# Substitutions in a minibinder against a nuclear transport factor 2 family protein

The target was a nuclear transport factor 2 family protein from Pseudomonadota.

Target sequence: MCKNFVRDWLGTYSTGDLDGCMASYADDAVFEDPIFGERVEGKDAIRKAFSGFFFSGVTKLRFLDWDGGPDGGAVQWEWTAKWGPDRTFLGFDASNKTFTVRGTTVLKLRAGKIVHQTDYWDARNALSQIGAI

Starting binder sequence: SEFDRLKRAGVKNMPEMSIEELEDAIAEVERYLDAHEGDHGSDAPPEAKREVGIMMNVLASARFALRVKEAEEA

This is the structural model for those sequences.
Amino acid sequence: MCKNFVRDWLGTYSTGDLDGCMASYADDAVFEDPIFGERVEGKDAIRKAFSGFFFSGVTKLRFLDWDGGPDGGAVQWEWTAKWGPDRTFLGFDASNKTFTVRGTTVLKLRAGKIVHQTDYWDARNALSQIGAI
Amino acid sequence: SEFDRLKRAGVKNMPEMSIEELEDAIAEVERYLDAHEGDHGSDAPPEAKREVGIMMNVLASARFALRVKEAEEA
């Protein structure tokens, strides 16, 4: 149903295709990440916030499953982050570390566009894998 | 350079920084990002995009560390 849309959208994170990613968003979309404590309102603000994530390093999101329909749902993914030298993550030194963690994004969709996105992921495991805890 | 200094400061263990130090770092990074607003576009030079990405990462980490410290004092 909308599984192909969700898979394609998630794939833009791995290819670094910010323009392709942003094409999936409604102008009034909202992005939230409770782990980072972020709430970003509006497509233009989301593009600015995502530029750091898309441009700063190697991120791969592997699609695992989609449980939803045309009005929204949850996508499960696996995030592999490979940090370069002189990098920080959640306030800890992440230089030259790699982590792989599971996460879920809850989406609300309207007319084939993302209107609300909330990201949940395993921050404790990520911090453990880089030796911060 | 100033960019290198800010990047190295961001690698330091932020849980050991004071609230004032974190607020100052956040303000400095925000000024950098505002001065480089054009580098958020997909067609910006690759090096400029990488620098913005690094500084966005530093900003996110500093904001997180600040929230933790404020919560500890509440």

All structures and effects described here were computed by comparing predicted complexes, and none was measured.

1. When introduced into the starting binder, A60K improved predicted binding to the target. The alanine, on the binder's third helix, had only grazed target F36 and E38. Lysine rested against both and formed a salt bridge with E38. Its long aliphatic stem and charged tip suit a spot where an aromatic ring lies beside a carboxylate, which probably accounted for the gain. Elsewhere, binder E37 picked up a salt bridge with target K48, while binder N57 lost its hydrogen bond to the backbone of target T88. The A60K variant became the incumbent.

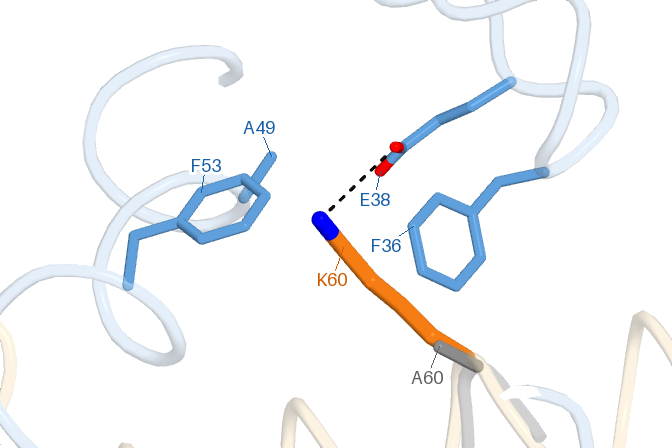
A60K beside target F36, E38, A49 and F53, with the old side chain in gray, the new one in orange and target residues in blue. Each close-up shows one of several predicted models, with close polar atoms joined by dashes; a bond that most other predictions lack is treated as absent in the text.

2. The S61D variant was predicted to bind less strongly than the incumbent. Binder S61, also on the third helix, hydrogen-bonded to target T88 and to the backbone of L90 and G91. Aspartate kept the bonds to T88 and L90, traded the G91 bond for one to the F89 backbone, and touched more of this target loop. The added contact brought no benefit. A likely reading is that the site fitted a small hydroxyl closely and took a larger group poorly, with the cost of partly burying a charge perhaps adding to the penalty. Serine was retained.

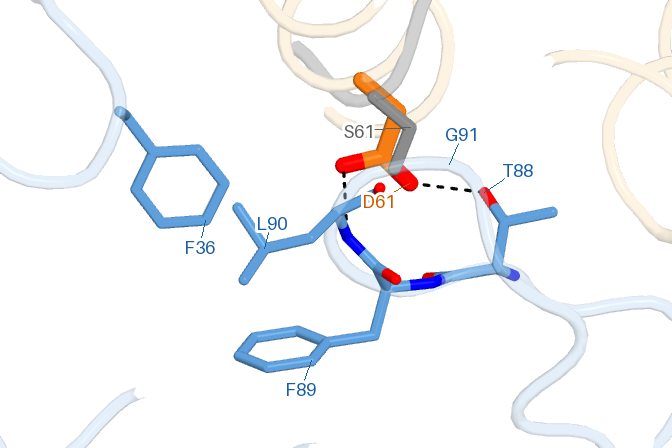
S61D with target F36, T88, F89, L90 and G91.

3. With K49Y, modelled binding came out weaker than for the incumbent. Binder K49, on the third helix, had lain against target F55. An aromatic ring might seem a natural partner for phenylalanine, but the variant could not be placed reliably on the target, so there were no new contacts to interpret. The flexible lysine stem may have fitted against F55 in a way that a rigid ring could not. The substitution was dropped.

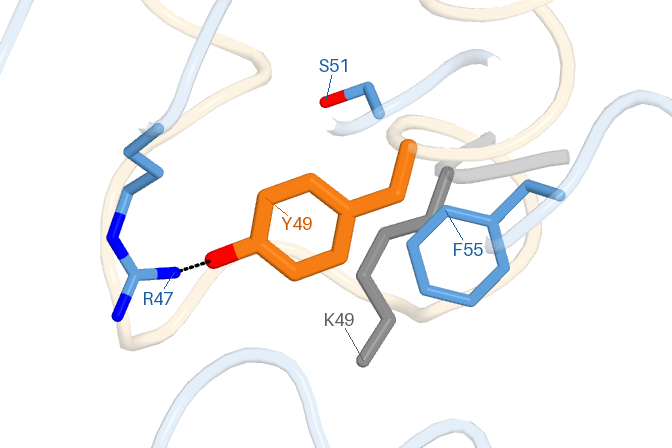
K49Y near target R47, S51 and F55.

4. In the predictions, P15E had essentially no effect on binding. Binder P15 sat in the loop after the first helix and touched target F92, and glutamate did the same. Binder V11 lost its contacts with target D86 and R87, at no evident net cost. The F92 contact therefore did not seem to require the proline ring, but the charge offered no advantage either, and the incumbent was unchanged.

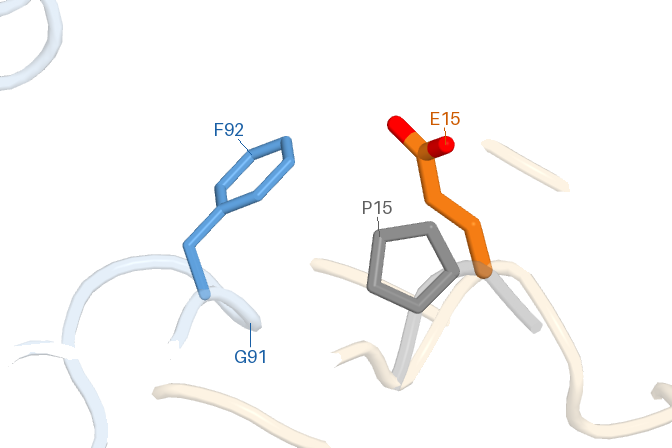
P15E next to target G91 and F92.

5. The K49F variant was expected to bind less strongly than the incumbent. As with tyrosine, replacing the lysine that lay against target F55 left the binding mode uncertain. Since phenylalanine lacks the hydroxyl, that group alone could not explain the tyrosine result. Both rings added rigid bulk and removed a positive charge, and these variants did not distinguish between the two effects. Binder K49 stayed.

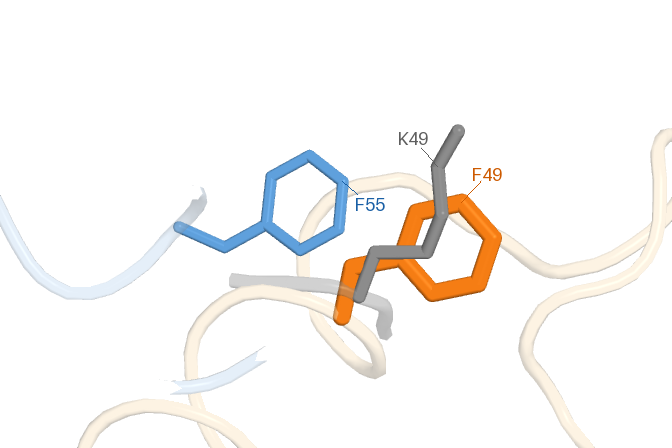
K49F alongside target F55.

6. With A65F, predicted binding was weaker than for the incumbent. Binder A65, on the third helix, had made no consistent contact with the target, whereas phenylalanine reached target L90, G91 and F92. This looked like good hydrophobic pairing, but the neighbouring binder loop paid for it. Binder M14 lost its backbone-to-backbone hydrogen bond with target G91, and binder V11 moved from target D86 and R87 to T88. Although binder K7 gained a bond to the backbone of target D86, the ring probably disturbed more than it contributed. It was not kept.

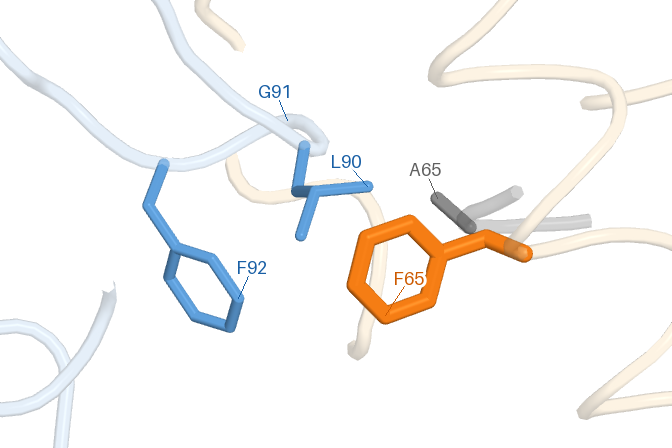
A65F with target L90, G91 and F92.

7. Introducing K7R improved modelled binding to the target. The lysine, on the binder's first helix, had rested against target D86, with its charge close to the like charge of target R87. Arginine kept the D86 contact and added hydrogen bonds to the backbone of target P85 and D86. A guanidinium group can donate hydrogen bonds in several directions, which plausibly suited the carbonyls of this loop. Binder N57 also gained a hydrogen bond to target R87 while losing contact with G52. The new incumbent carried K7R + A60K.

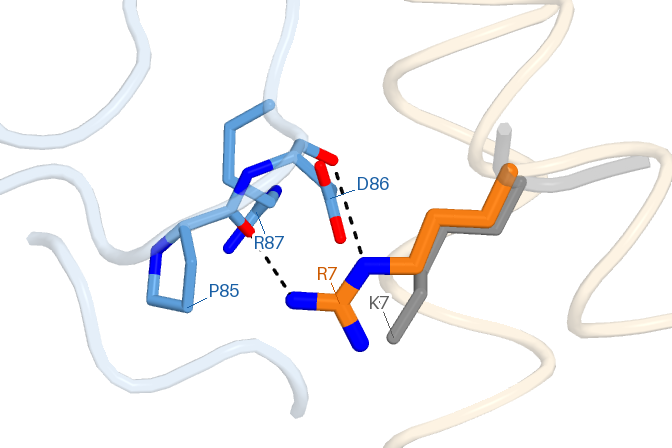
K7R beside target P85, D86 and R87.

8. The G38A variant was predicted to bind less strongly than the incumbent. Neither glycine nor alanine at this position on the binder's second helix made a lasting target contact, so the effect appeared to be indirect. Binder H40 lost contact with target K48, binder R7 exchanged its backbone hydrogen bonds for a salt bridge with target D86, and binder R50 came close to the like charge of target R87. Glycine may have allowed a local conformation that positioned H40, though the contacts did not establish this. G38 was retained.

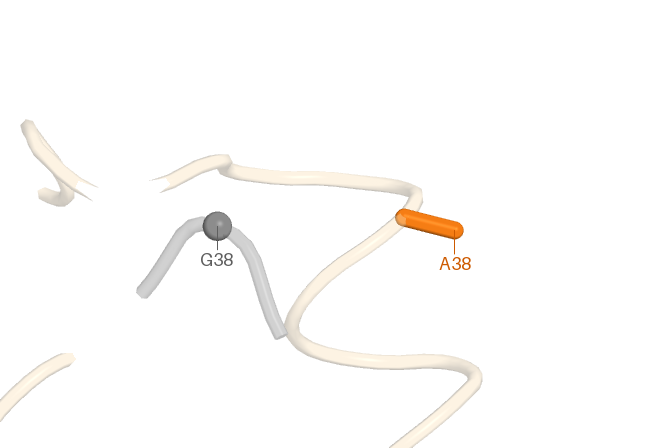
G38A, with the old binder laid onto the new pose and no target residue close enough to be drawn.

9. With N57L, computed binding came out far weaker than for the incumbent. Binder N57, on the third helix, had hydrogen-bonded to target R87, and with leucine no dependable arrangement of the complex emerged. Leucine is close to asparagine in size and branching, but its side chain can neither donate nor accept a hydrogen bond. The large loss thus suggested that the site depended on the particular polar contacts of the amide. The substitution was discarded.

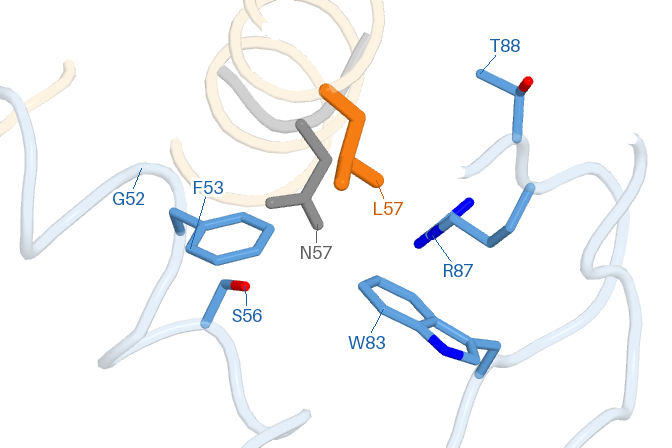
N57L among target G52, F53, S56, W83, R87 and T88.

10. Introduced together, M56L + N57H severely impaired predicted binding. In the incumbent, binder M56 touched target A49 and binder N57 bonded to target R87, but the variant's position on the target was too uncertain to assign contacts. Histidine can form hydrogen bonds, yet its ring is larger than an amide and presents them at different angles. The result was consistent with a specific need for asparagine, although the branched leucine at 56 could also have been responsible. Neither was carried forward.

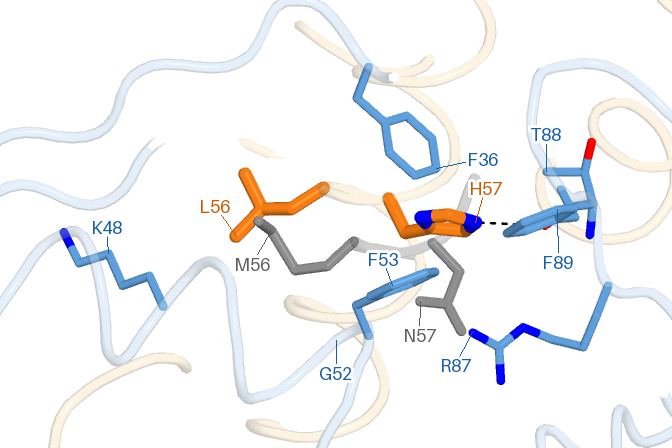
M56L + N57H with target F36, K48, G52, F53, R87, T88 and F89.

11. The K49N + I54N variant was expected to bind far less strongly than the incumbent. On the third helix, binder K49 had contacted target F55 and binder I54 had leaned against target R87. With both replaced, the complex had no trustworthy geometry. Asparagine offers little nonpolar surface to a phenyl ring or an arginine stem, and it is a poor helix former, so both packing and helix stability may have suffered. The loss could not be divided between the substitutions, and both were dropped.

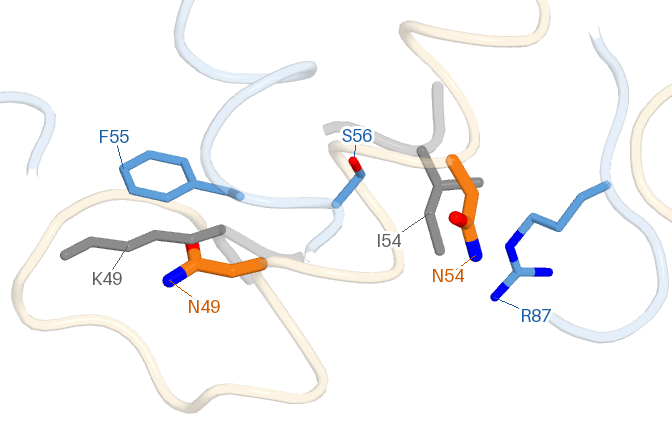
K49N + I54N near target F55, S56 and R87.

12. With R7H + V11H, modelled binding was weaker than for the incumbent. At binder position 7, histidine kept the hydrogen bond to the backbone of target D86 but lost the one to P85. At loop position 11, histidine also bonded to the D86 backbone, but gave up the valine's contact with target R87. Binder G10 and V58 lost their contacts with target T88, and binder N57 its bond to target R87. The shorter, mostly neutral residue at 7 and the bulkier one at 11 may together have loosened the hold on this target loop, though neither was tested alone. The incumbent stood.

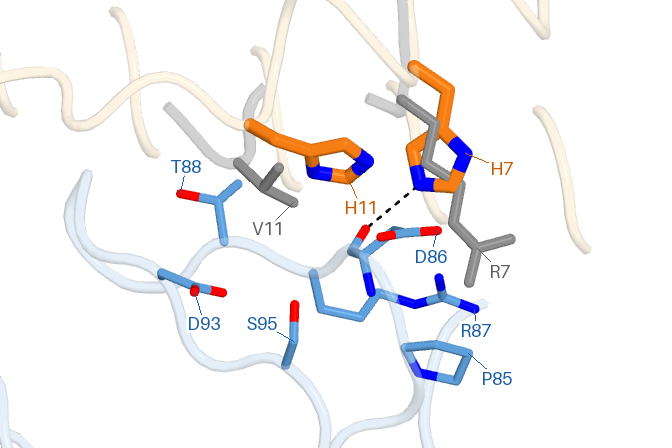
R7H + V11H with target P85, D86, R87, T88, D93 and S95.

13. Placed in the incumbent, F64Y left predicted binding about the same. Binder F64, on the third helix, lay against target L90, and tyrosine preserved that contact. The shared ring presumably did the work, while the hydroxyl was accommodated without finding a hydrogen-bond partner on the target. Phenylalanine was kept.

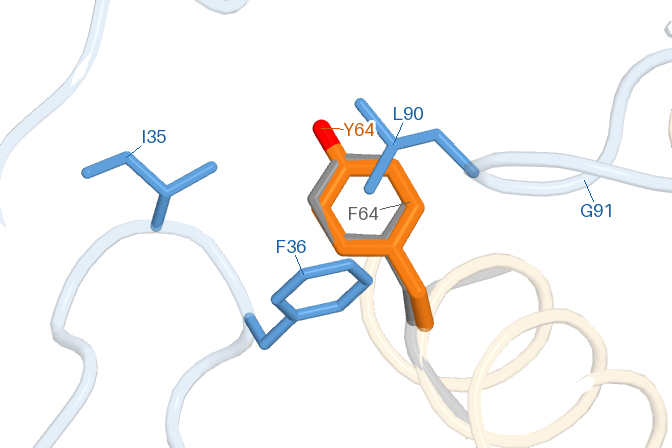
F64Y beside target I35, F36, L90 and G91.

14. The V58K + K69R variant was predicted to bind far more strongly than the incumbent. The substituted residues, both on the third helix, did little to explain this directly. Binder V58 had sat against target T88, which the lysine only brushed, and position 69 made no persistent target contact as either lysine or arginine. The gains lay around the binder's first helix and the following loop. Binder R7 exchanged its backbone hydrogen bonds for a salt bridge with target D86, binder R8 also reached D86, and binder V11 settled against target T88 as binder G10 lost its bond there. The pair may have let this segment seat better, but neither substitution could be credited alone. The R7 exchange had also occurred with G38A, so it was unlikely to be the whole explanation. Both substitutions entered the incumbent.

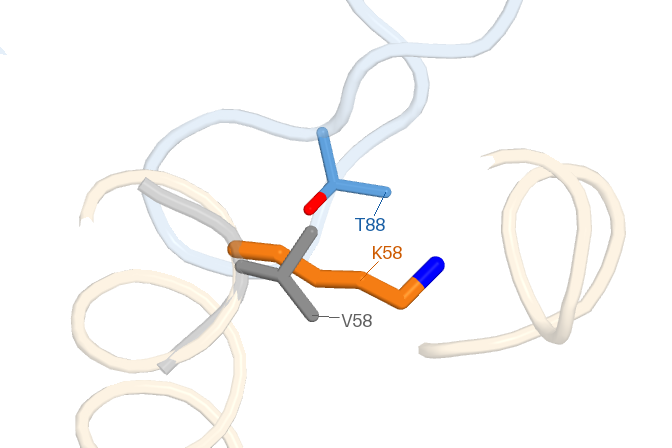
V58K next to target T88.

15. With V11R + K60N, computed binding came out far weaker than for the incumbent. Binder V11 had been nestled among target D86, R87, T88 and D93. Binder K60 had lain against target F36 and E38, forming a salt bridge with E38 and a hydrogen bond to the A49 backbone. The variant yielded no credible placement on the target. Asparagine lacks the reach and charge of lysine, so a loss at 60 would agree with the earlier gain from A60K. Arginine at 11 might also have crowded the loop or been repelled by target R87. The two effects were not separated, and neither substitution was kept.

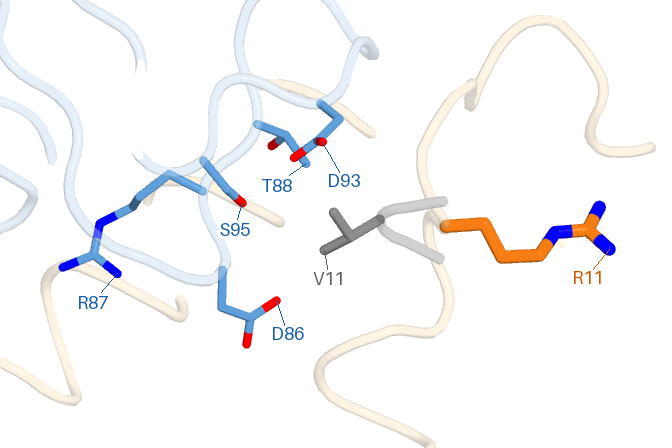
V11R near target D86, R87, T88, D93 and S95.

16. When introduced into the incumbent, S61Q greatly impaired predicted binding. Binder S61 had hydrogen-bonded to target T88 and to the backbone of F89, L90 and G91. Glutamine kept only the L90 bond, although it still touched T88 and F89 and now reached target F36. Farther away, binder H40 lost its backbone hydrogen bond to target R47, and binder N57 lost its bond to the backbone of target G52 while gaining one to R87. Since both charged aspartate and neutral glutamine did worse than serine, size was the simplest shared explanation. Serine remained.

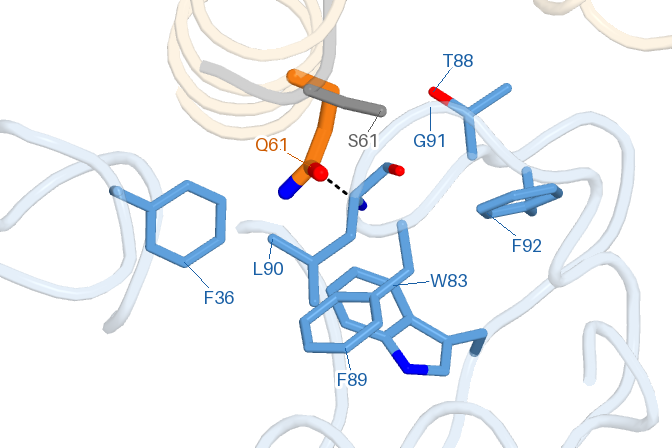
S61Q among target F36, W83, T88, F89, L90, G91 and F92.

The best design overall came from variant 14 and carried K7R + V58K + A60K + K69R. It was predicted to bind far more strongly than the starting binder, with a confidently modelled interface.

Final binder sequence: SEFDRLRRAGVKNMPEMSIEELEDAIAEVERYLDAHEGDHGSDAPPEAKREVGIMMNKLKSARFALRVREAEEA

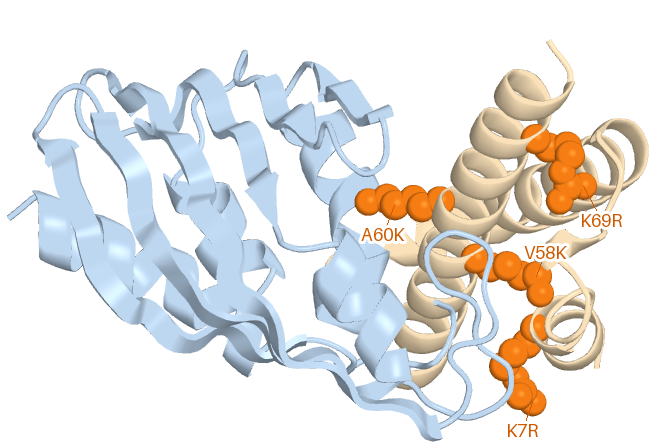
The whole final complex, with the target in pale blue, the binder in pale orange and the side chains that differ from the start as orange spheres.

Taken together, the predictions favored a binder whose third helix carried a few closely matched side chains. They called for a small hydroxyl at 61 to bond with the target loop from T88 to G91, and a long, positive residue at 60 to span target F36 and E38. Asparagine was preferred at 57, where it finally met target G52, S56 and W83. Lysine was the best residue tried at 49, against target F55, and either phenylalanine or tyrosine served at 64, against target L90. Isoleucine at 54 and lysine at 58 with arginine at 69 belonged to the best design, although their individual contributions were unresolved.

Around the first helix, the models favored arginine at binder position 7, which joined binder R8 and K12 in pairing with the acidic target residues D86 and D93, while a compact valine at 11 fitted against the same loop. Binder E37, H40 and S42 added polar contacts to target K48, R47, S51 and D19. The predictions argued against larger residues at 61, leucine at 57, aromatic rings at 49, phenylalanine at 65 and alanine in place of G38. Added bulk was poorly rewarded when it displaced existing hydrogen bonds, even where it touched more of the target.